# Side-chain replacements in a minibinder against a BadM/Rrf2 family regulator

The target was a BadM/Rrf2 family transcriptional regulator from the PVC group.

Target sequence: MFKYGKTAQNAISAMSYLAKVYDGGETKISSKEIAEERQLPQTLVAKLLVTLSQAGLVDGARGPNGGYWLAKAPKDIVLYDIVRLFEKGGSGAMCPFGPDWCGNGEPCPLHDQLVELDGNLMSFLERTSLAVFEIGSQAEAGSGDSACYI

Starting binder: GGPDEEEEKRRKYVLQFIKDLIDIAAFHLNIEHPEVDPKEVKRLAKAVKKKIEKWSLKELVKFLKDLIEAVKKNPLAFFAFLKANA

Here is the predicted structure of the unmutated complex.
Amino acid sequence: MFKYGKTAQNAISAMSYLAKVYDGGETKISSKEIAEERQLPQTLVAKLLVTLSQAGLVDGARGPNGGYWLAKAPKDIVLYDIVRLFEKGGSGAMCPFGPDWCGNGEPCPLHDQLVELDGNLMSFLERTSLAVFEIGSQAEAGSGDSACYI
Amino acid sequence: GGPDEEEEKRRKYVLQFIKDLIDIAAFHLNIEHPEVDPKEVKRLAKAVKKKIEKWSLKELVKFLKDLIEAVKKNPLAFFAFLKANA
Repeated sequence: MFKYGKTAQNAISAMSYLAKVYDGGETKISSKEIAEERQLPQTLVAKLLVTLSQAGLVDGARGPNGGYWLAKAPKDIVLYDIVRLFEKGGSGAMCPFGPDWCGNGEPCPLHDQLVELDGNLMSFLERTSLAVFEIGSQAEAGSGDSACYI
Repeated sequence: GGPDEEEEKRRKYVLQFIKDLIDIAAFHLNIEHPEVDPKEVKRLAKAVKKKIEKWSLKELVKFLKDLIEAVKKNPLAFFAFLKANA
């Protein structure tokens, strides 16, 4: 399914900050800092981190010097690894005309275009790693912020 | 019920599909092309969504076909599509 919701987008945004500051797990990042840097509610970030930790994408330590860090190097986490954790059920293309339409037993008139589109969007998620968010990957003078308005 | 209610129901579904596709394509664009200003992408996406809000089903289906082709090409083609249609 090419369509993924805001929850998955917010999870990628939160993870992009952990990728940006990744130093092999030496620096522990609080949910508050992630939320501030990505303009997300802290309670939402905390919920996302539970799911991400259970999936082995994020490690965490409790206590006053605790926090979160990526469990793997950014290059080893593709966007699909994140999206699939927050995507609900069925991967089939949604009909643009609604769930009860289906062209009276024929595929919708956009079927071939939608299949190709779905493949292109899925390919992006599968080939793109969190390495694109590392500071070095944006080593241009000026802004270092890669997650504006995601 | 009648044909007008059914057409309006389908129009609303197609409109929402277009809006959702614009959002996903914009998200991919912002990731693949960080040199593109995300605020400008957001502004153009909002302008396009507003422009098409009252379009007929026929107009929306034609727009959706063109949008799919732009998104399939690459994120910069999608960005040009937004600029041309804002």

No experiment stands behind the structures or binding outcomes; all are computed predictions.

## Mutant 1

The binder received E to Y at position 32 and L to M at position 64. E32 had rested against target F124, and L64 against target P96 and L110. With these replacements, the binder was predicted to bind far less avidly, and the starting design remained the current lead.

Y32 added contacts with target G142 and Y149 and a hydrogen bond to R127, while M64 kept the same partners. Elsewhere, binder H28 lost target L121 and binder V71 lost target L117. New peripheral contacts may have been poor compensation for that hydrophobic packing.

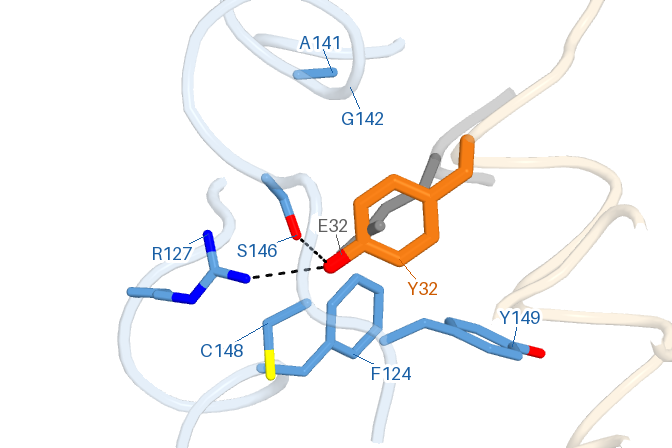
E to Y at position 32 near target F124, R127 and Y149, with the old side chain gray, the new one orange and target residues blue. Each close-up shows one of several predicted models, with close polar atoms joined by dashes; the description keeps to bonds found in a majority of the models.

## Mutant 2

Three binder replacements came together: R to L at position 10, D to S at position 20 and L to Q at position 21. R10 had formed a salt bridge with target D100, hydrogen-bonded to the F97 backbone and lain against F97 and W101. D20 had paired with target K3, and L21 had touched target F2 and L117. The mutant ranked below the current lead as a predicted binder and was dropped.

L10 kept only F97, Q21 kept only L117, and S20 had no stable partner. Binder K9 also lost its bridge to D100. Leucine cannot supply arginine's charge or side-chain hydrogen bonds, so lost polar pairing was a plausible cause.

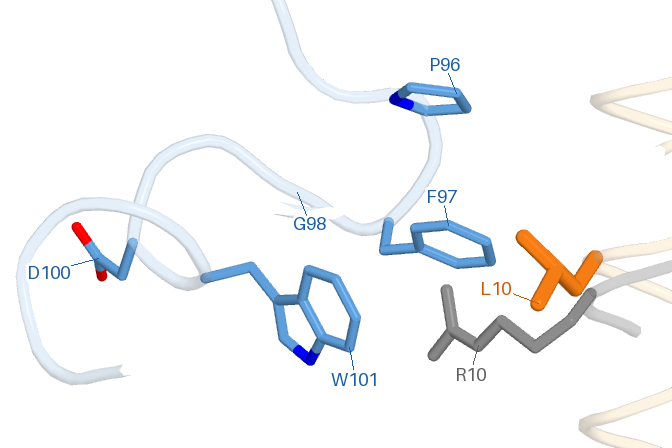
R to L at position 10, with target F97, D100 and W101.

## Mutant 3

The replacements were D to K at position 20, opposite target K3, and F to A at position 27, where the ring had met target Y4, Q9 and I12. This binder underperformed the current lead in the prediction and was set aside.

K20 made no lasting contact, as might be expected of one lysine facing another, and the small A27 reached only Y4. Either the lost salt bridge or the vacated space could have been responsible.

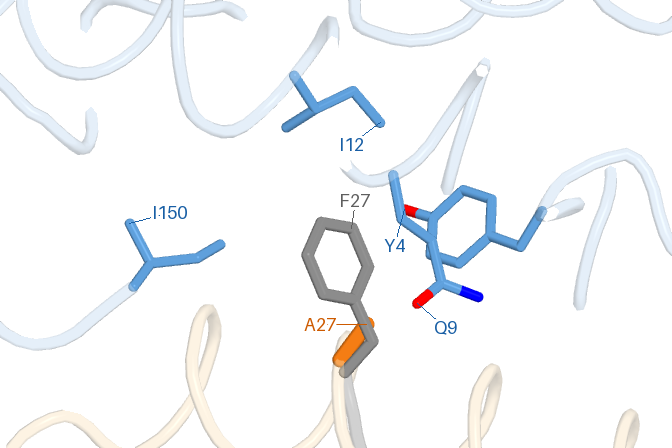
F to A at position 27, with target Y4, Q9 and I12.

## Mutant 4

This binder carried I to L at position 31 and V to A at position 71. I31, in the first helix, had touched target F124 and F133; V71, in the third, had touched target L117. All told, the variant was predicted to bind about as before, and the lead stood.

L31 retained both aromatic partners and added target I150, while A71 still reached L117. These conservative hydrophobic exchanges apparently preserved the packing.

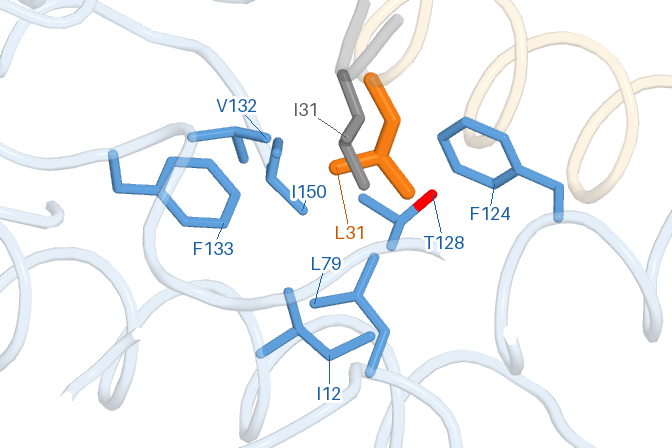
I to L at position 31, with target F124, F133 and I150.

## Mutant 5

The binder took Y to W at position 13, L to S at position 57 and I to F at position 68. Y13 had covered target F97, G98 and P99, L57 had grazed F97, and I68 had met target Q113, L114 and L117. The computed verdict for binding was impairment, so none was kept.

W13 lay against P96 and F97 instead, S57 lost contact, and F68 added target L110. Binder R10 lost its packing with F97 and its bridge to D100. The larger ring at position 13 may have disturbed the fit along this target loop.

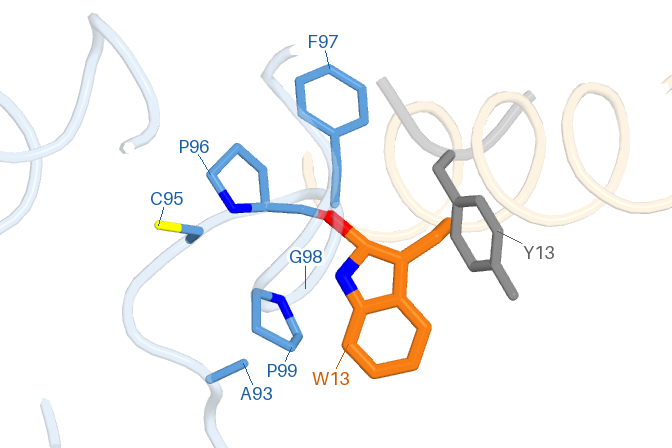
Y to W at position 13, with target P96, F97, G98 and P99.

## Mutant 6

Here the replacements were I to T at position 31, against target F124 and F133, and K to E at position 39, a second-helix site without a regular partner. Introduced into the current lead, they produced a predicted loss in binding and were discarded.

T31 kept F124 but lost F133, and E39 only brushed target S146. Threonine, smaller and more polar than isoleucine, probably suited this aromatic patch less well.

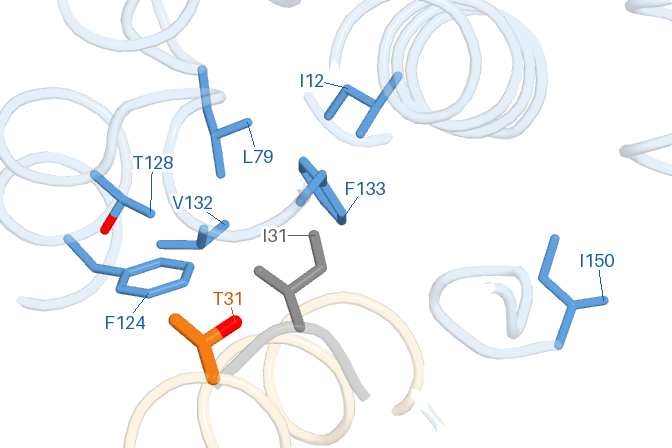
I to T at position 31, with target F124 and F133.

## Mutant 7

This mutant combined E to L at position 6, E to L at position 32 and L to T at position 57. Binder E6 and L57 had lightly touched target W101 and F97, respectively, and E32 had lain against F124. The models suggested less avid binding, and the lead was unchanged.

L32 kept F124 and added target I150, but L6 and T57 made no persistent contacts. Binder K9 and R10 both lost their bridges to target D100, which may have mattered more than anything at position 32.

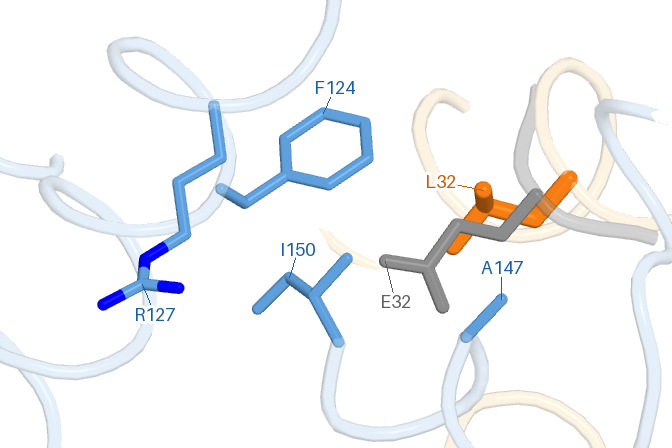
E to L at position 32, with target F124, R127 and I150.

## Mutant 8

The replacements were K to R at position 9, which had bridged to target D100, and I to M at position 31, between target F124 and F133. The mutant was predicted to rank below the current lead and was not retained.

R9 preserved the bridge, and M31 kept both rings while adding target L79. The contacts did not explain the result.

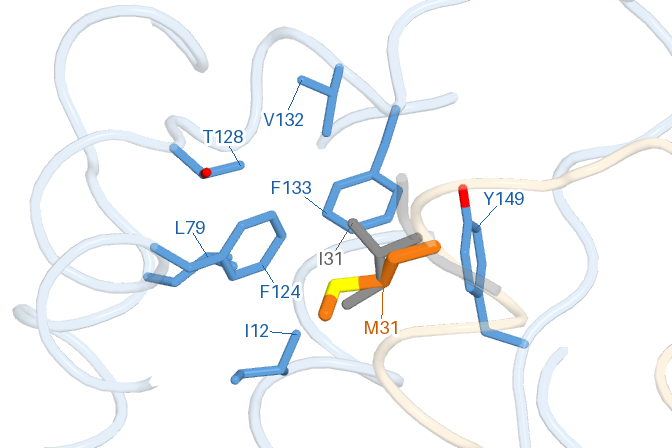
I to M at position 31, with target L79, F124 and F133.

## Mutant 9

The binder received Y to R at position 13, I to L at position 31 and E to S at position 69. Y13 had covered target F97 through P99, I31 had met F124 and F133, and E69 had hydrogen-bonded to target Q113. This binder fell short of the current lead in predicted binding and was dropped.

L31 kept both partners, S69 lost its bond, and R13 touched only P96 and G98. The bridge from binder K9 to target D100 and the backbone bond from binder V14 to target P96 also disappeared. Since L31 had been tolerated in mutant 4, losing the tyrosine was a likelier cause.

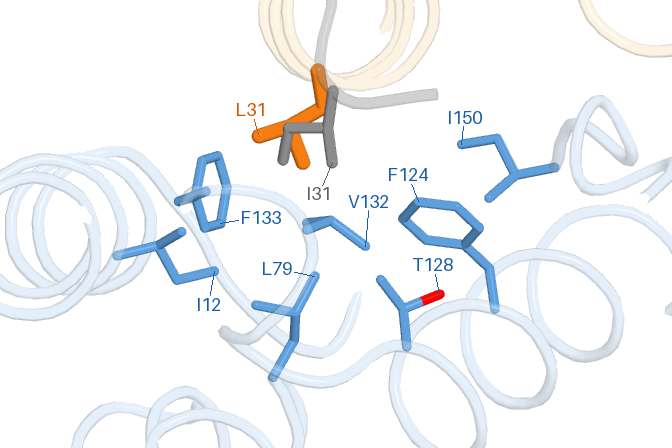
I to L at position 31, with target F124 and F133.

## Mutant 10

Three first-helix replacements were made: I to V at position 24, H to E at position 28 and E to Y at position 32. I24 had touched target K3, Y4 and L121. H28 had hydrogen-bonded to Y4 and touched L121 and F124, the latter shared with E32. Overall, the variant was predicted to bind more weakly, leaving the lead in place.

V24 met target F2 and Y4, E28 kept only F124, and Y32 again bonded to target R127. Neither position 24 nor 28 now reached L121 or hydrogen-bonded to Y4, a combined loss that may have loosened the helix's hold.

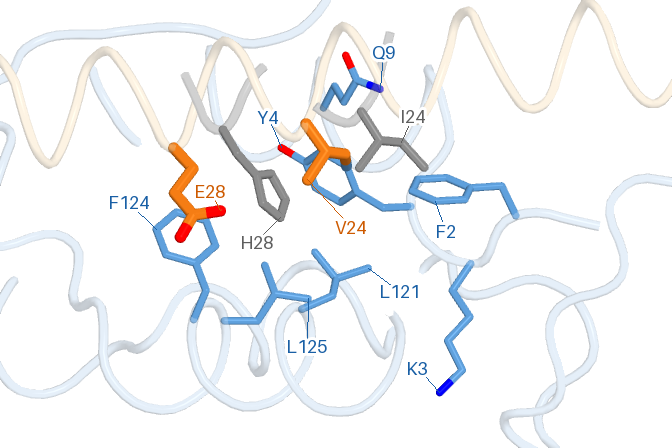
I to V at position 24 and H to E at position 28, with target Y4, L121 and F124.

## Mutant 11

The binder took I to M at position 24 and H to R at position 28. Both old residues had contacted target Y4 and L121, with I24 also meeting K3 and H28 meeting F124. The predicted verdict was improvement, and this mutant became the current lead.

M24 lay against Y4 and L121 and made a backbone hydrogen bond with Y4. R28 kept F124 and hydrogen-bonded to target N120, despite approaching the like charge of target R127. Long, flexible side chains may have combined packing and hydrogen bonding more effectively here, although neither replacement was tested alone.

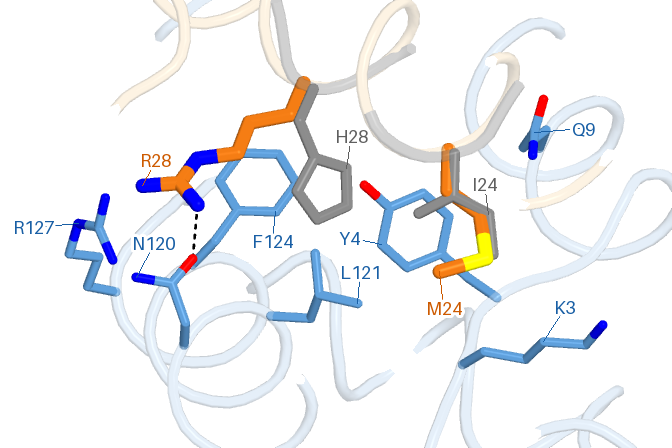
I to M at position 24 and H to R at position 28, with target Y4, N120, L121, F124 and R127.

## Mutant 12

The replacements were N to L at position 30, which had skimmed target Y149 and I150, and E to D at position 69, which had bonded to target Q113. In the current lead, they produced no clear change in predicted binding and were not adopted.

L30 settled against target S146 and Y149, and the shorter D69 preserved the hydrogen bond. Extra packing on the target's tail seemed to offer little.

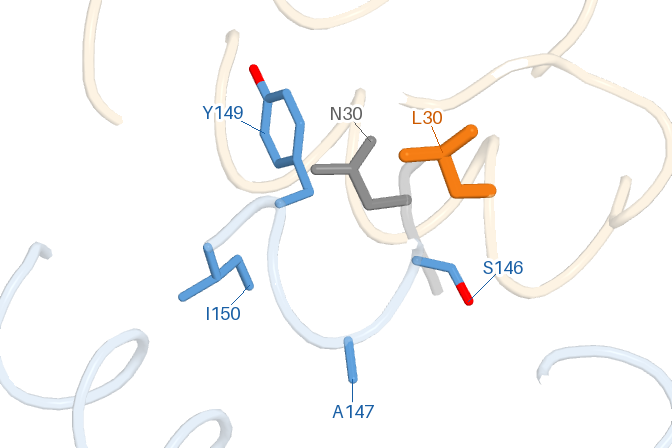
N to L at position 30, with target S146, Y149 and I150.

## Mutant 13

This binder combined N to L at position 30, E to L at position 32 and K to V at position 72. N30 had skimmed the target's tail, and E32 in this lead had touched F124 and bridged to R127. K72 had lain against target E116 and L117, with a salt bridge to E116 and a backbone hydrogen bond to N120. The binder was predicted to bind more avidly and became the current lead, carrying all three replacements.

L30 had no consistent partner, and L32 kept F124. V72 retained E116, L117 and the backbone bond, and added packing with N120. Both salt bridges were gone, as was the bond from binder E69 to target Q113, but binder R28 no longer sat close to R127. Compact nonpolar packing may have outweighed the exposed charge pairs. L30 and L32 had appeared in mutants without a predicted gain, which made V72 a candidate without isolating it.

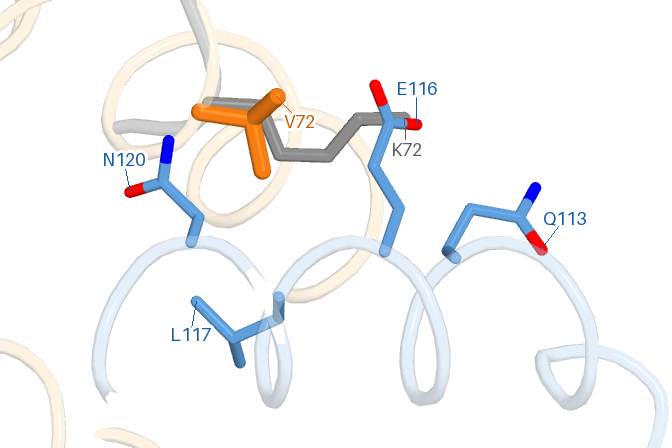
K to V at position 72, with target E116, L117 and N120.

## Mutant 14

The replacements were E to Y at position 6, at the fringe of target W101, and K to Q at position 65, against target L110. The mutant ranked alongside the current lead in predicted binding and was not kept.

Y6 remained marginal, while Q65 kept L110 and added packing and a backbone hydrogen bond with target Q113. That extra polar contact apparently brought little net benefit.

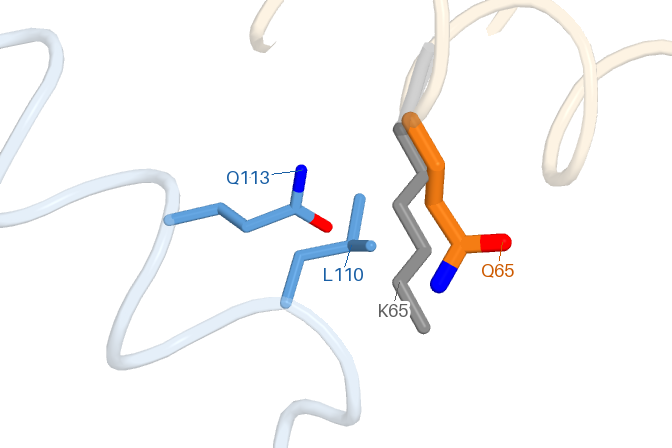
K to Q at position 65, with target L110 and Q113.

## Mutant 15

The binder received M to L at position 24 and L to M at position 32. M24 had touched target M1, K3 and Y4, with a backbone bond to Y4, and L32 had touched F124. This binder was predicted to underperform the current lead and was set aside.

L24 met target F2, Y4, Q9 and L121 but lacked the backbone bond, while M32 kept F124. Of the residues tried at position 24, only methionine came with that bond, suggesting that its unbranched chain better accommodated the target's N-terminus.

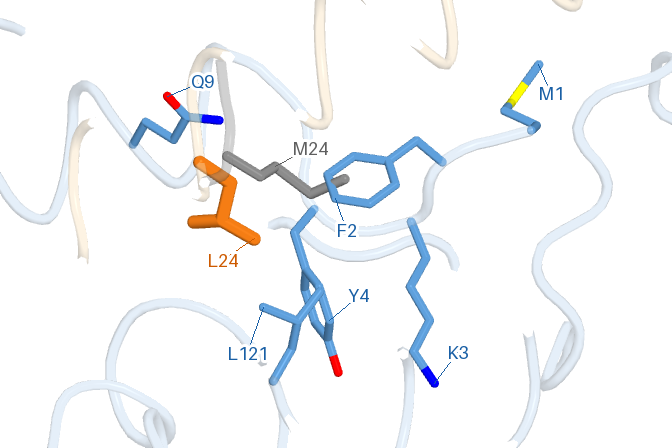
M to L at position 24, with target M1, F2, K3, Y4 and L121.

## Mutant 16

This mutant carried D to S at position 37, a loop site without a stable partner, and P to A at position 38, which had touched target Y149 from the second helix. On balance, it was predicted to bind much as the current lead did, and the lead stood.

S37 grazed target G142 and A38 kept Y149, so this edge of the interface seemed undemanding.

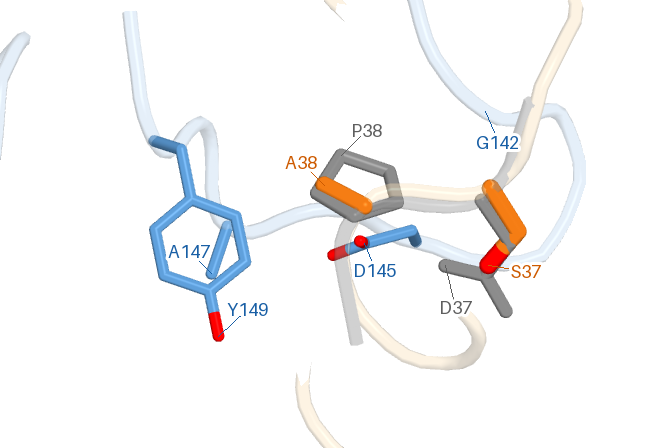
D to S at position 37 and P to A at position 38, with target G142 and Y149.

## Mutant 17

The third helix received L to A at position 64 and K to D at position 65. Both old residues had touched target L110, and L64 had also met P96. The computed verdict for binding was essentially no change, and neither was carried forward.

A64 lost P96 and only brushed L110, whereas D65 kept L110 and hydrogen-bonded to target Q113. Either the new bonding offset the lost packing or neither mattered much.

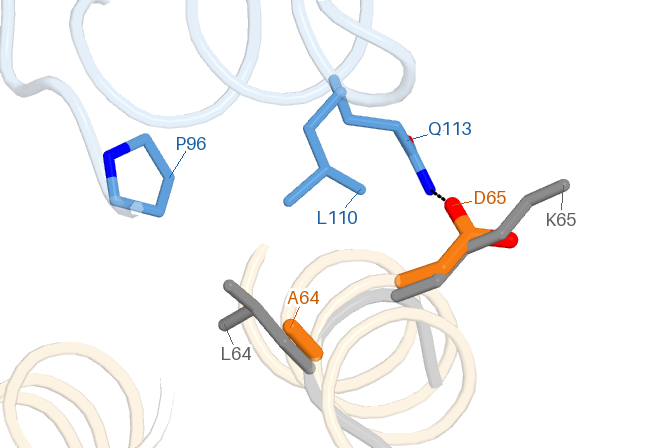
L to A at position 64 and K to D at position 65, with target P96, L110 and Q113.

## Mutant 18

The replacements were Y to F at position 13, I to R at position 31 and V to I at position 61. Y13 had covered target F97 through P99, I31 had met target F124, F133 and I150, and V61 had touched F97. Introduced into the current lead, they produced a predicted loss in binding and were discarded.

The binder shifted on the target. F13 met P96 and F97, R31 kept only F124, and I61 moved to target W101 and L110. Both bridges to target D100 vanished, along with binder R10's bond to the F97 backbone. A charge in the aromatic patch may have driven the shift, though F13, like W13 and R13, also failed to reach P99.

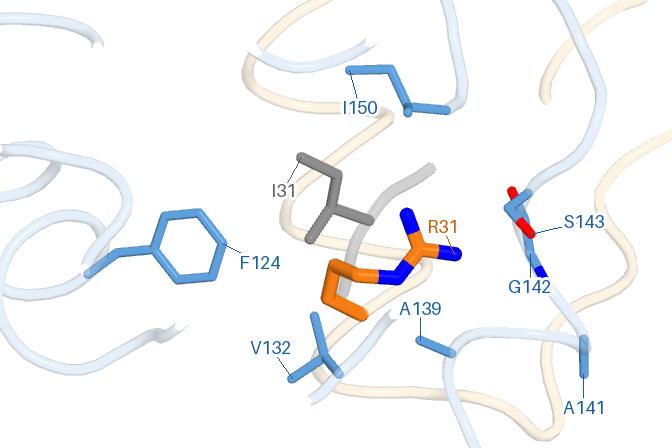
I to R at position 31, with target F124, V132 and I150.

## Mutant 19

The binder took A to T at position 26, which had no regular partner, and P to A at position 38, against target Y149. With these replacements, it was expected to bind about as before, and the lead was retained.

T26 stayed clear of the target and A38 kept Y149. Binder K39 and K42 gained contacts with Y149, while binder V14 lost packing with target P96. Again, additions at the tail seemed to count for little.

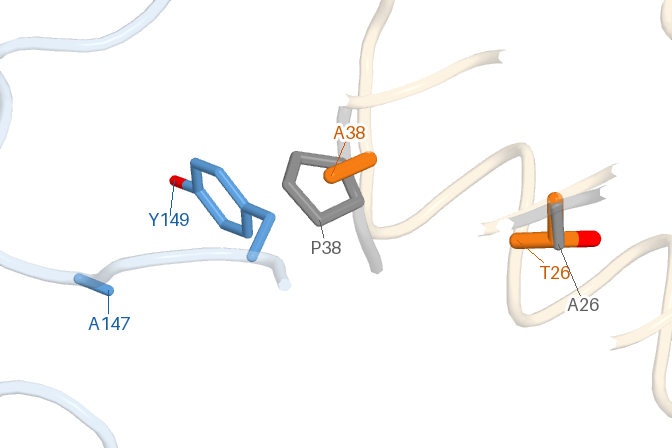
A to T at position 26 and P to A at position 38, with target A147 and Y149.

## What the predictions favored

The best design was mutant 13, which carried M24, R28, L30, L32 and V72. It ranked far above the start in predicted binding, with a confidently modelled interface.

Final binder: GGPDEEEEKRRKYVLQFIKDLIDMAAFRLLILHPEVDPKEVKRLAKAVKKKIEKWSLKELVKFLKDLIEAVVKNPLAFFAFLKANA

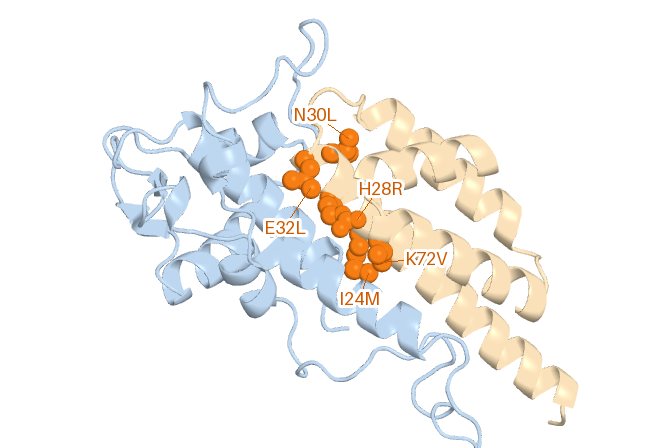
The final complex, with the target pale blue, the binder pale orange and side chains that differ from the start shown as orange spheres.

The predictions favored a first helix anchored at two sites. At the target's P96 to W101 loop, they favored positive charges at binder positions 9 and 10 facing D100, tyrosine at 13, and hydrophobic V14 and F17. Farther along, they favored methionine at 24 and an aromatic ring at 27 against target Y4, arginine at 28 reaching N120, and isoleucine or leucine at 31 against F124 and F133.

The best model also placed leucine at binder position 32 against target F124, and nonpolar L21, I68, V71 and V72 around target L117. Binder positions 26, 37, 38, 64 and 65 tolerated some change.

Because replacements came in groups, the cautions were inferences. The predictions disfavored losing the D100 bridges, replacing Y13 or D20, shrinking F27, putting a polar or charged residue at 31, and placing tyrosine at 32. Extra contacts with the target's tail gave no dependable predicted gain.